Interviewer: The target is a DUF6275 family protein from Veillonella caviae.

Target sequence: MTNQAGLIAQVESIAKNVYISELGYAVTDVTPDNLYLVWFSKTLQNWKALVSGKNVGEYLEITHNGDKGETYIDVYLKRMNVVIKDGEDYASLEG

Starting binder: GLIIKLAAFYRDFHKTGKQPKEYEVDTIEEAREKAREVKKKEGDKYPRLFIVEEEGDTETYMAFR

Computed backbone of the complex, before any changes:
Amino acid sequence: MTNQAGLIAQVESIAKNVYISELGYAVTDVTPDNLYLVWFSKTLQNWKALVSGKNVGEYLEITHNGDKGETYIDVYLKRMNVVIKDGEDYASLEG
Amino acid sequence: GLIIKLAAFYRDFHKTGKQPKEYEVDTIEEAREKAREVKKKEGDKYPRLFIVEEEGDTETYMAFR
Repeated sequence: MTNQAGLIAQVESIAKNVYISELGYAVTDVTPDNLYLVWFSKTLQNWKALVSGKNVGEYLEITHNGDKGETYIDVYLKRMNVVIKDGEDYASLEG
Repeated sequence: GLIIKLAAFYRDFHKTGKQPKEYEVDTIEEAREKAREVKKKEGDKYPRLFIVEEEGDTETYMAFR
């Protein structure tokens, strides 16, 4: 398949629908500028995607089992974001 | 074999279906260097950058922020 851009766009559409229909976000919270695909991998008919967004509190893991024709969406709450720059040691910040 | 590339997606690719611009490189480090260059020079044109590995039947896209 040479159209991975199309599959990625489909994944973003699925994510948008989950945020709006299942998690109650407004359309304005889940625009293309606010949602982003973090990671995507496909082997044959099976794929997985990780999605997040600027204005959403949930991280999505979307898994497609092409053998069964099924898609699974796991919803995770974002609890914390920490930034560590190159050359900084996270463990040394404790001590 | 193993193919490593940077894929740069146009801002409106989800509406237009326009294929990403691809830069084939030899290593992950080279892909990251190219991503930094593209982000600095053309980041407004390509807001989504992915480091891509292809091997056999598997493709993996890793977002570059």

Designer: All structures and binding changes here are computational predictions, not measurements.

Interviewer: Is T58→E/E59→P predicted to loosen the binder's hold?

Designer: Yes, greatly. In the binder's fourth strand, T58 hydrogen-bonds to target T43, while E59 bonds to target Q4, S41 and K42. The variant has no reliable pose. Proline lacks a backbone NH and may disrupt strand pairing, but the substitutions aren't separated.

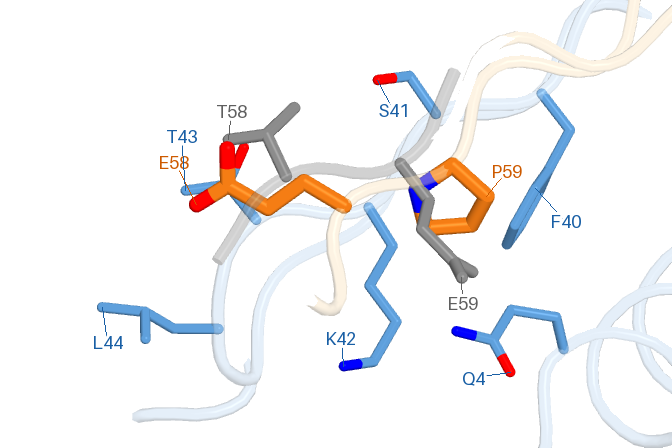
E59→P and T58→E by target Q4 and F40 through L44, with old side chains gray, new ones orange and target residues blue. In every panel, a dashed line is a polar contact in that particular model; some don't hold up in repeat predictions, and the text doesn't count them.

Interviewer: Categorise R48→N/T60→K: does predicted affinity rise, fall or hold?

Designer: It falls, and the placement becomes uncertain. Binder R48, in the third strand, forms a salt bridge with target E12, which neutral asparagine cannot. Binder T60 sits against target W39 and hydrogen-bonds to S41, where lysine may be too long.

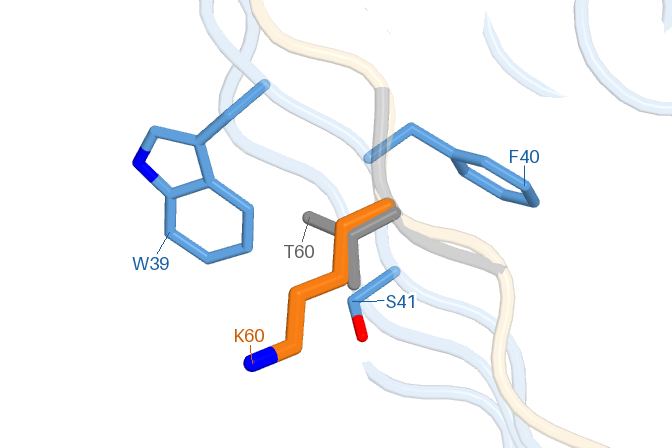
T60→K beside target W39, F40 and S41.

Interviewer: Is T58→W/A63→L a predicted improvement?

Designer: No, a large step backward, without a dependable pose. Binder A63 pairs backbones with target V38 and rests against it. Both replacements add bulk to the fourth strand, possibly crowding the pairing.

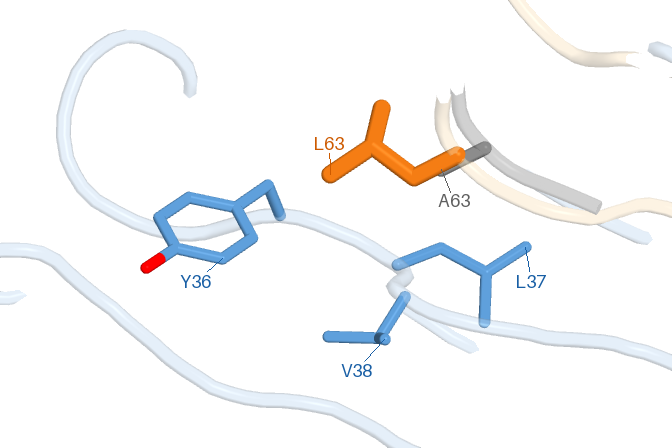
A63→L beside target Y36, L37 and V38.

Interviewer: Does I28→V/M62→T compromise modelled recognition?

Designer: No, it improves, making this the best design so far. Binder position 28, in the helix, has no lasting target contact either way. Binder M62 lies against target W39, whereas threonine only grazes V38 and W39. Threonine's preference for strands might help, though either substitution could be responsible.

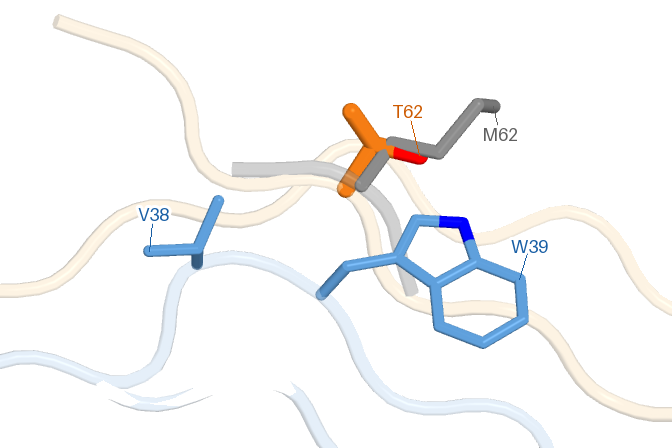
M62→T beside target V38 and W39.

Interviewer: Does Y10→P/P20→E/A63→G weaken the predicted hold?

Designer: No, it becomes much firmer, and all three substitutions carry forward. Neither new loop residue, P10 or E20, steadily touches the target, though binder G17 gains a backbone bond to target G6. Binder G63 keeps its backbone bond to target V38 without the methyl contact. Glycine may ease the fit, or proline stiffen the loop.

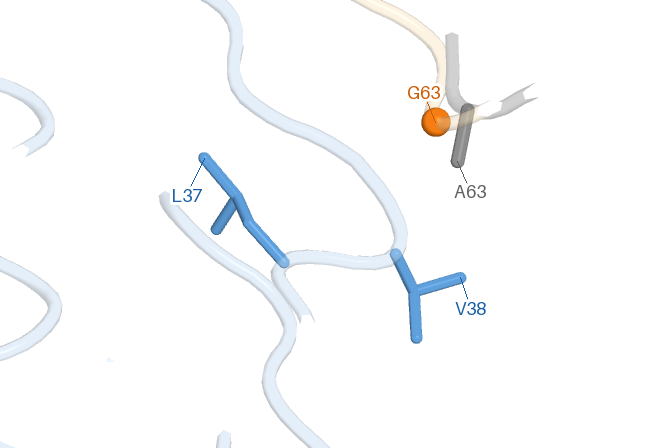
A63→G beside target L37 and V38.

Interviewer: How would you classify R11→W/E59→R for predicted affinity?

Designer: Strongly reducing, against the best design so far. Binder loop residue 11 trades its salt bridge with target D33 for contact with P32 and D33. Binder R59 keeps the backbone bonds but loses the hydrogen bond to target Q4. Either polar loss could matter, as could a positive charge near target K42.

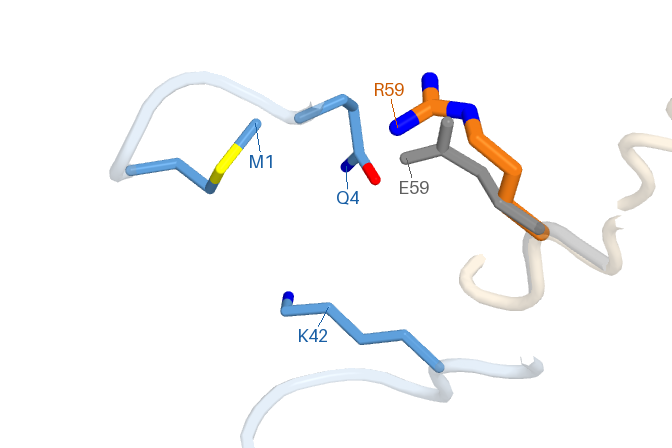
E59→R beside target M1, Q4 and K42.

Interviewer: Is D57→F predicted to beat the best design so far?

Designer: No, it falls far behind, with no trustworthy pose. Binder D57, in the loop before the fourth strand, touches target L44 and bonds to its backbone. Despite that oily neighbour, phenylalanine fares poorly, perhaps because aspartate supports the turn.

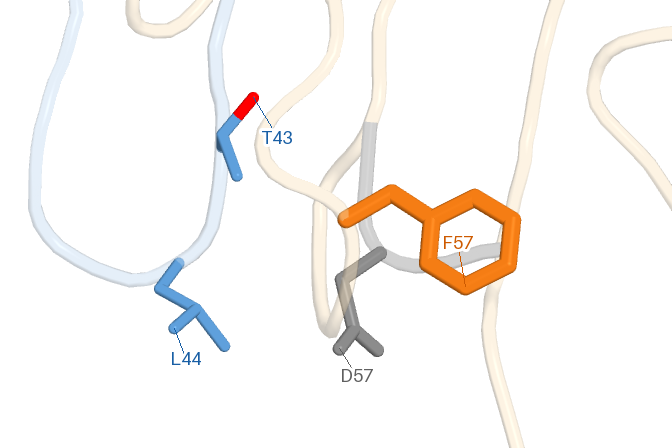
D57→F beside target T43 and L44.

Interviewer: Does modelled recognition suffer with G17→A?

Designer: No, it is essentially unaffected, and glycine stays. The binder loop loses its bond to target G6, and binder H14 its bond to target E12. New contacts, from binder E20 to target T2 and binder P47 to target P32, may compensate.

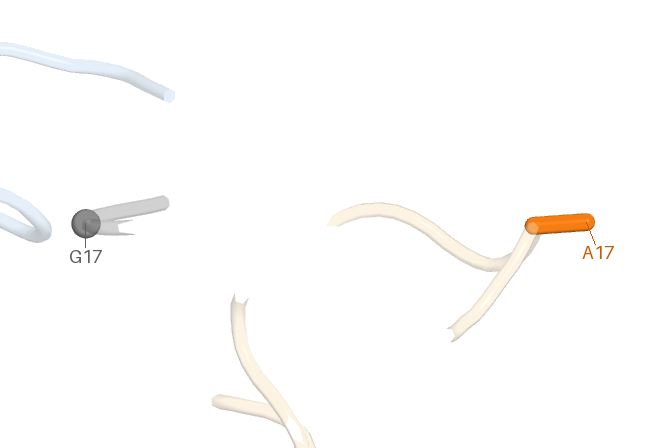
G17→A, with the old binder overlaid on the new pose and no target residue near enough to draw.

Interviewer: Is H14→L/Q19→N/Y61→L expected to reduce the hold?

Designer: Yes, sharply. In the binder's loop, L14 cannot hydrogen-bond to target E12, and N19 no longer reaches target N3. Binder Y61 nestles among target Q4, I8 and F40; leucine keeps F40 and touches M1 but leaves Q4 and I8. Losing that ring plausibly contributes.

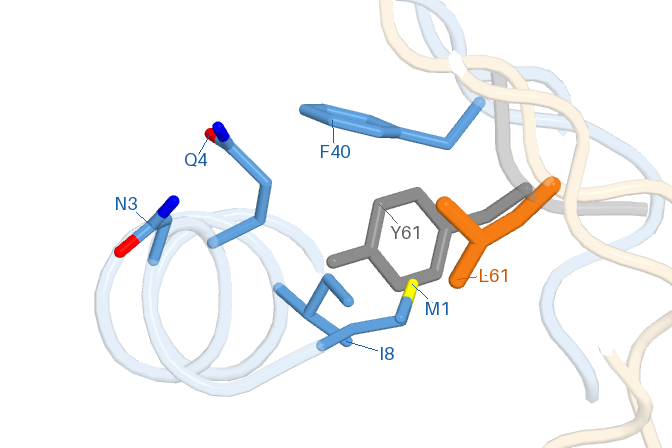
Y61→L beside target M1, N3, Q4, I8 and F40.

Interviewer: Which predicted category fits T62→W: enhancing, reducing or neutral?

Designer: Affinity-reducing. Tryptophan leans on target W39, which threonine hardly touches, yet the added contact doesn't pay. I infer that this strand position prefers a compact residue.

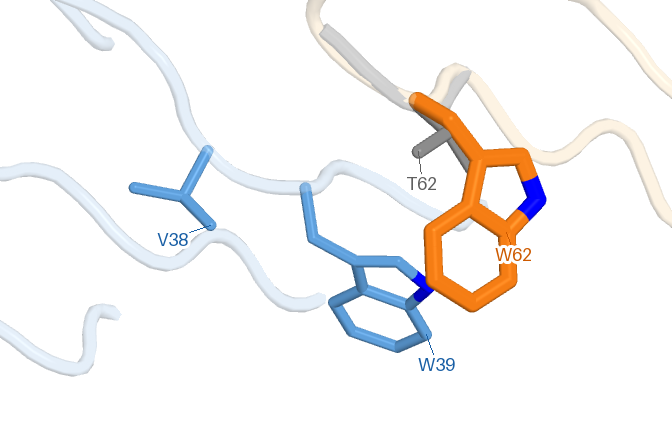
T62→W beside target V38 and W39.

Interviewer: Does Q19→M improve on the best design so far?

Designer: No, they are predicted to be roughly equal, so glutamine remains. Both side chains lie against target N3, suggesting this loop contact doesn't need the amide.

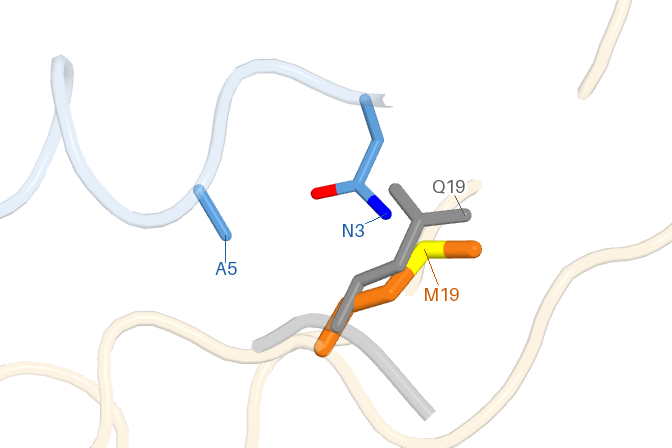
Q19→M beside target N3 and A5.

Interviewer: Is recognition predicted to suffer with R11→M/F50→Y/E59→K?

Designer: Yes, severely. Binder M11 gives up the salt bridge to target D33, and binder K59 loses hydrogen bonds to target Q4 and S41. In the third strand, Y50 meets target L37 as phenylalanine does. Again R11 and E59 change together, so their effects remain entangled.

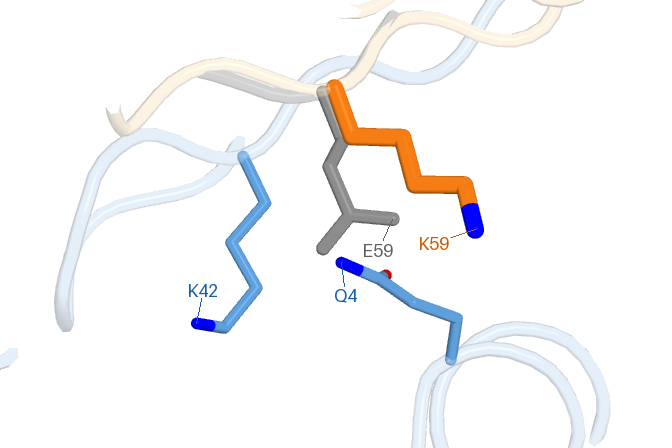
E59→K beside target Q4 and K42.

Interviewer: Does T62→M/G63→A loosen the modelled hold?

Designer: Yes, it does. Restoring these starting residues restores side-chain contact with target W39 and V38. This suggests the smaller pair helps in its own right, without showing which member matters.

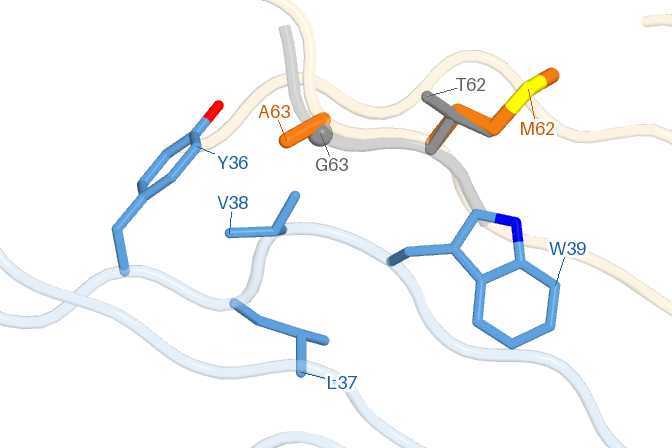
G63→A and T62→M beside target Y36, L37, V38 and W39.

Interviewer: Categorise the predicted effect of H14→P/Q19→E/T58→D.

Designer: Strongly affinity-reducing, with no credible pose. Beforehand, binder H14 contacts target A9, E12 and P32, binder Q19 touches target N3, and binder T58 bonds to target T43. Proline may distort the loop, and aspartate suits strands less than threonine.

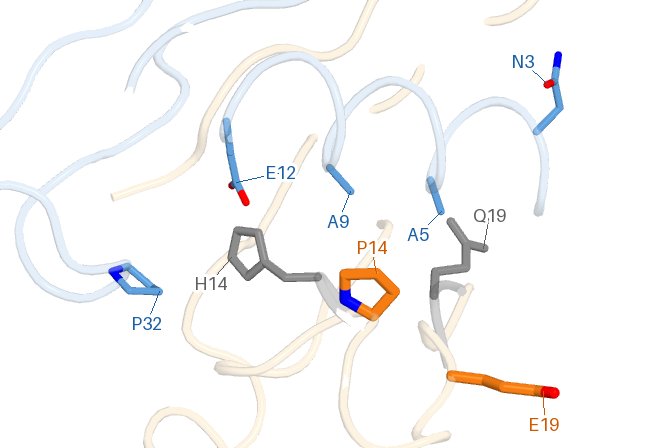
H14→P and Q19→E beside target N3, A5, A9, E12 and P32.

Interviewer: Is F13→A/E22→Y/R65→H a predicted step forward?

Designer: No, a long step back. Binder F13 covers I8 and A9 on the target's helix, while alanine makes no stable contact. Binder Y22, in the second strand, loses a faint touch on target M1, and terminal H65 still meets target Y36. The lost hydrophobic cover is a plausible cause.

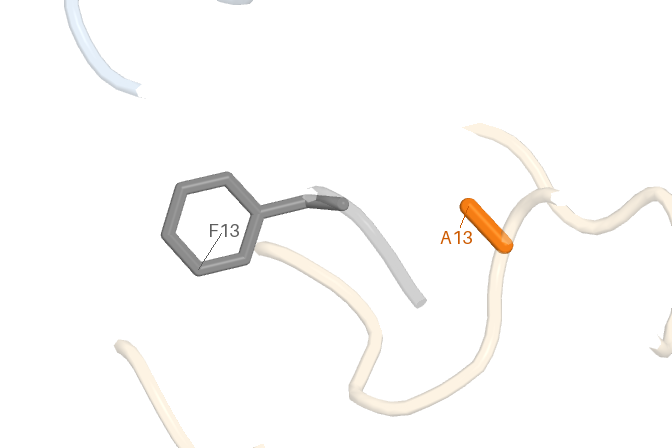
F13→A, with the old binder superposed on the new pose and no target residue close enough to show.

Interviewer: Does G17→N/D57→Q compromise predicted recognition?

Designer: Yes, heavily. Binder Q57 keeps aspartate's contacts with target L44, while N17 loses the bond to target G6 and neighbouring loop contacts slip. G17→A has similar losses without penalty, which casts suspicion on position 57, though asparagine may behave differently.

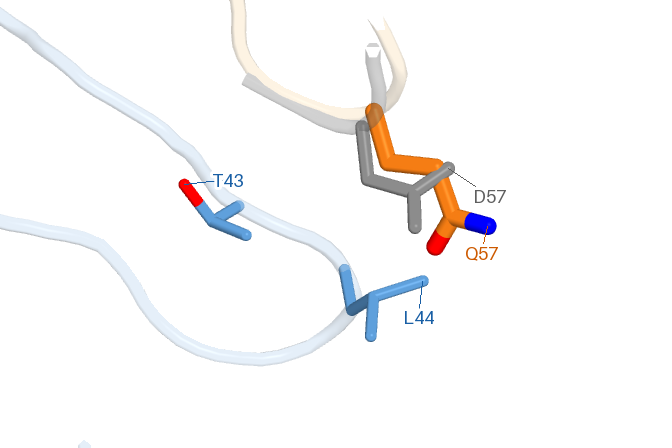
D57→Q beside target T43 and L44.

Interviewer: Is the hold expected to weaken with F13→I?

Designer: No, it is about the same, and phenylalanine is retained. Isoleucine covers target A5 and A9 instead of I8 and A9. A sizeable hydrophobic group seems sufficient here.

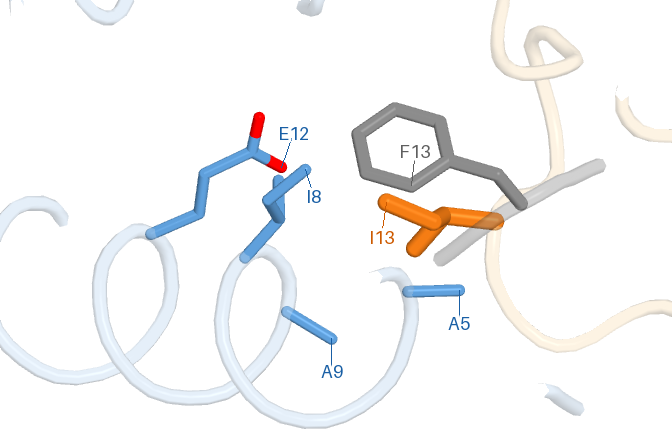
F13→I beside target A5, I8, A9 and E12.

Interviewer: How does K18→E classify for predicted affinity?

Designer: Affinity-enhancing, and it is kept. In the binder's loop, lysine only brushes target A5, and glutamate makes no persistent contact. Binder E20 gains hydrogen bonds to target T2, while some other loop contacts fade. The benefit looks indirect, and contacts don't fully explain it, since E20 also reaches T2 in variants that merely tie.

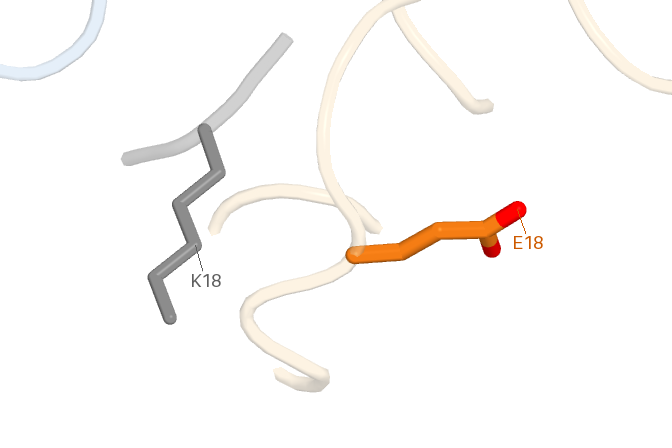
K18→E, with the old binder laid over the new pose and no target residue within drawing range.

Interviewer: Which design is best overall?

Designer: The one carrying Y10→P/K18→E/P20→E/I28→V/M62→T/A63→G. It is predicted to bind far better than the start, with a confidently modelled interface.

Final sequence: GLIIKLAAFPRDFHKTGEQEKEYEVDTVEEAREKAREVKKKEGDKYPRLFIVEEEGDTETYTGFR

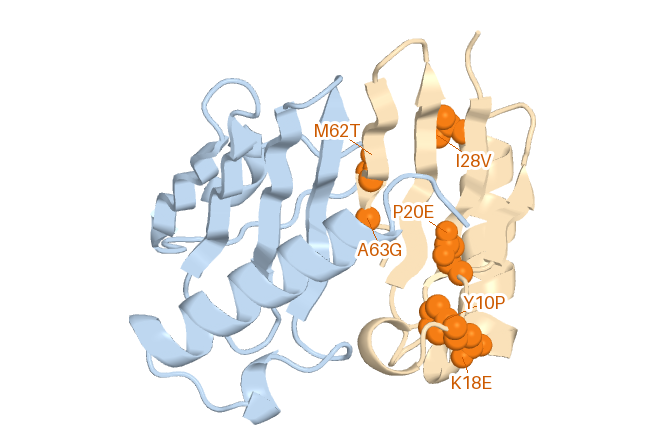
The final complex, with the target pale blue, the binder pale orange and side chains differing from the start as orange spheres.

Interviewer: What does this target want from a binder?

Designer: The predictions favor backbone pairing between binder positions 57 to 63 and target V38 through L44. Along that stretch they favor D57, hydrogen-bonding T58, E59 and T60, aromatic Y61 against target I8 and F40, and small residues at 62 and 63.

Around it, they favor binder R11 and R48 opposite target D33 and E12, a substantial hydrophobic residue at binder 13 over the target's helix, and glutamate at binder 18, with binder E20 reaching target T2. Much of this rests on combined substitutions, so individual roles are tentative.

They disfavor replacing binder D57, proline or positive charge at 59, and bulk at 62 or 63, even where a larger side chain adds contact.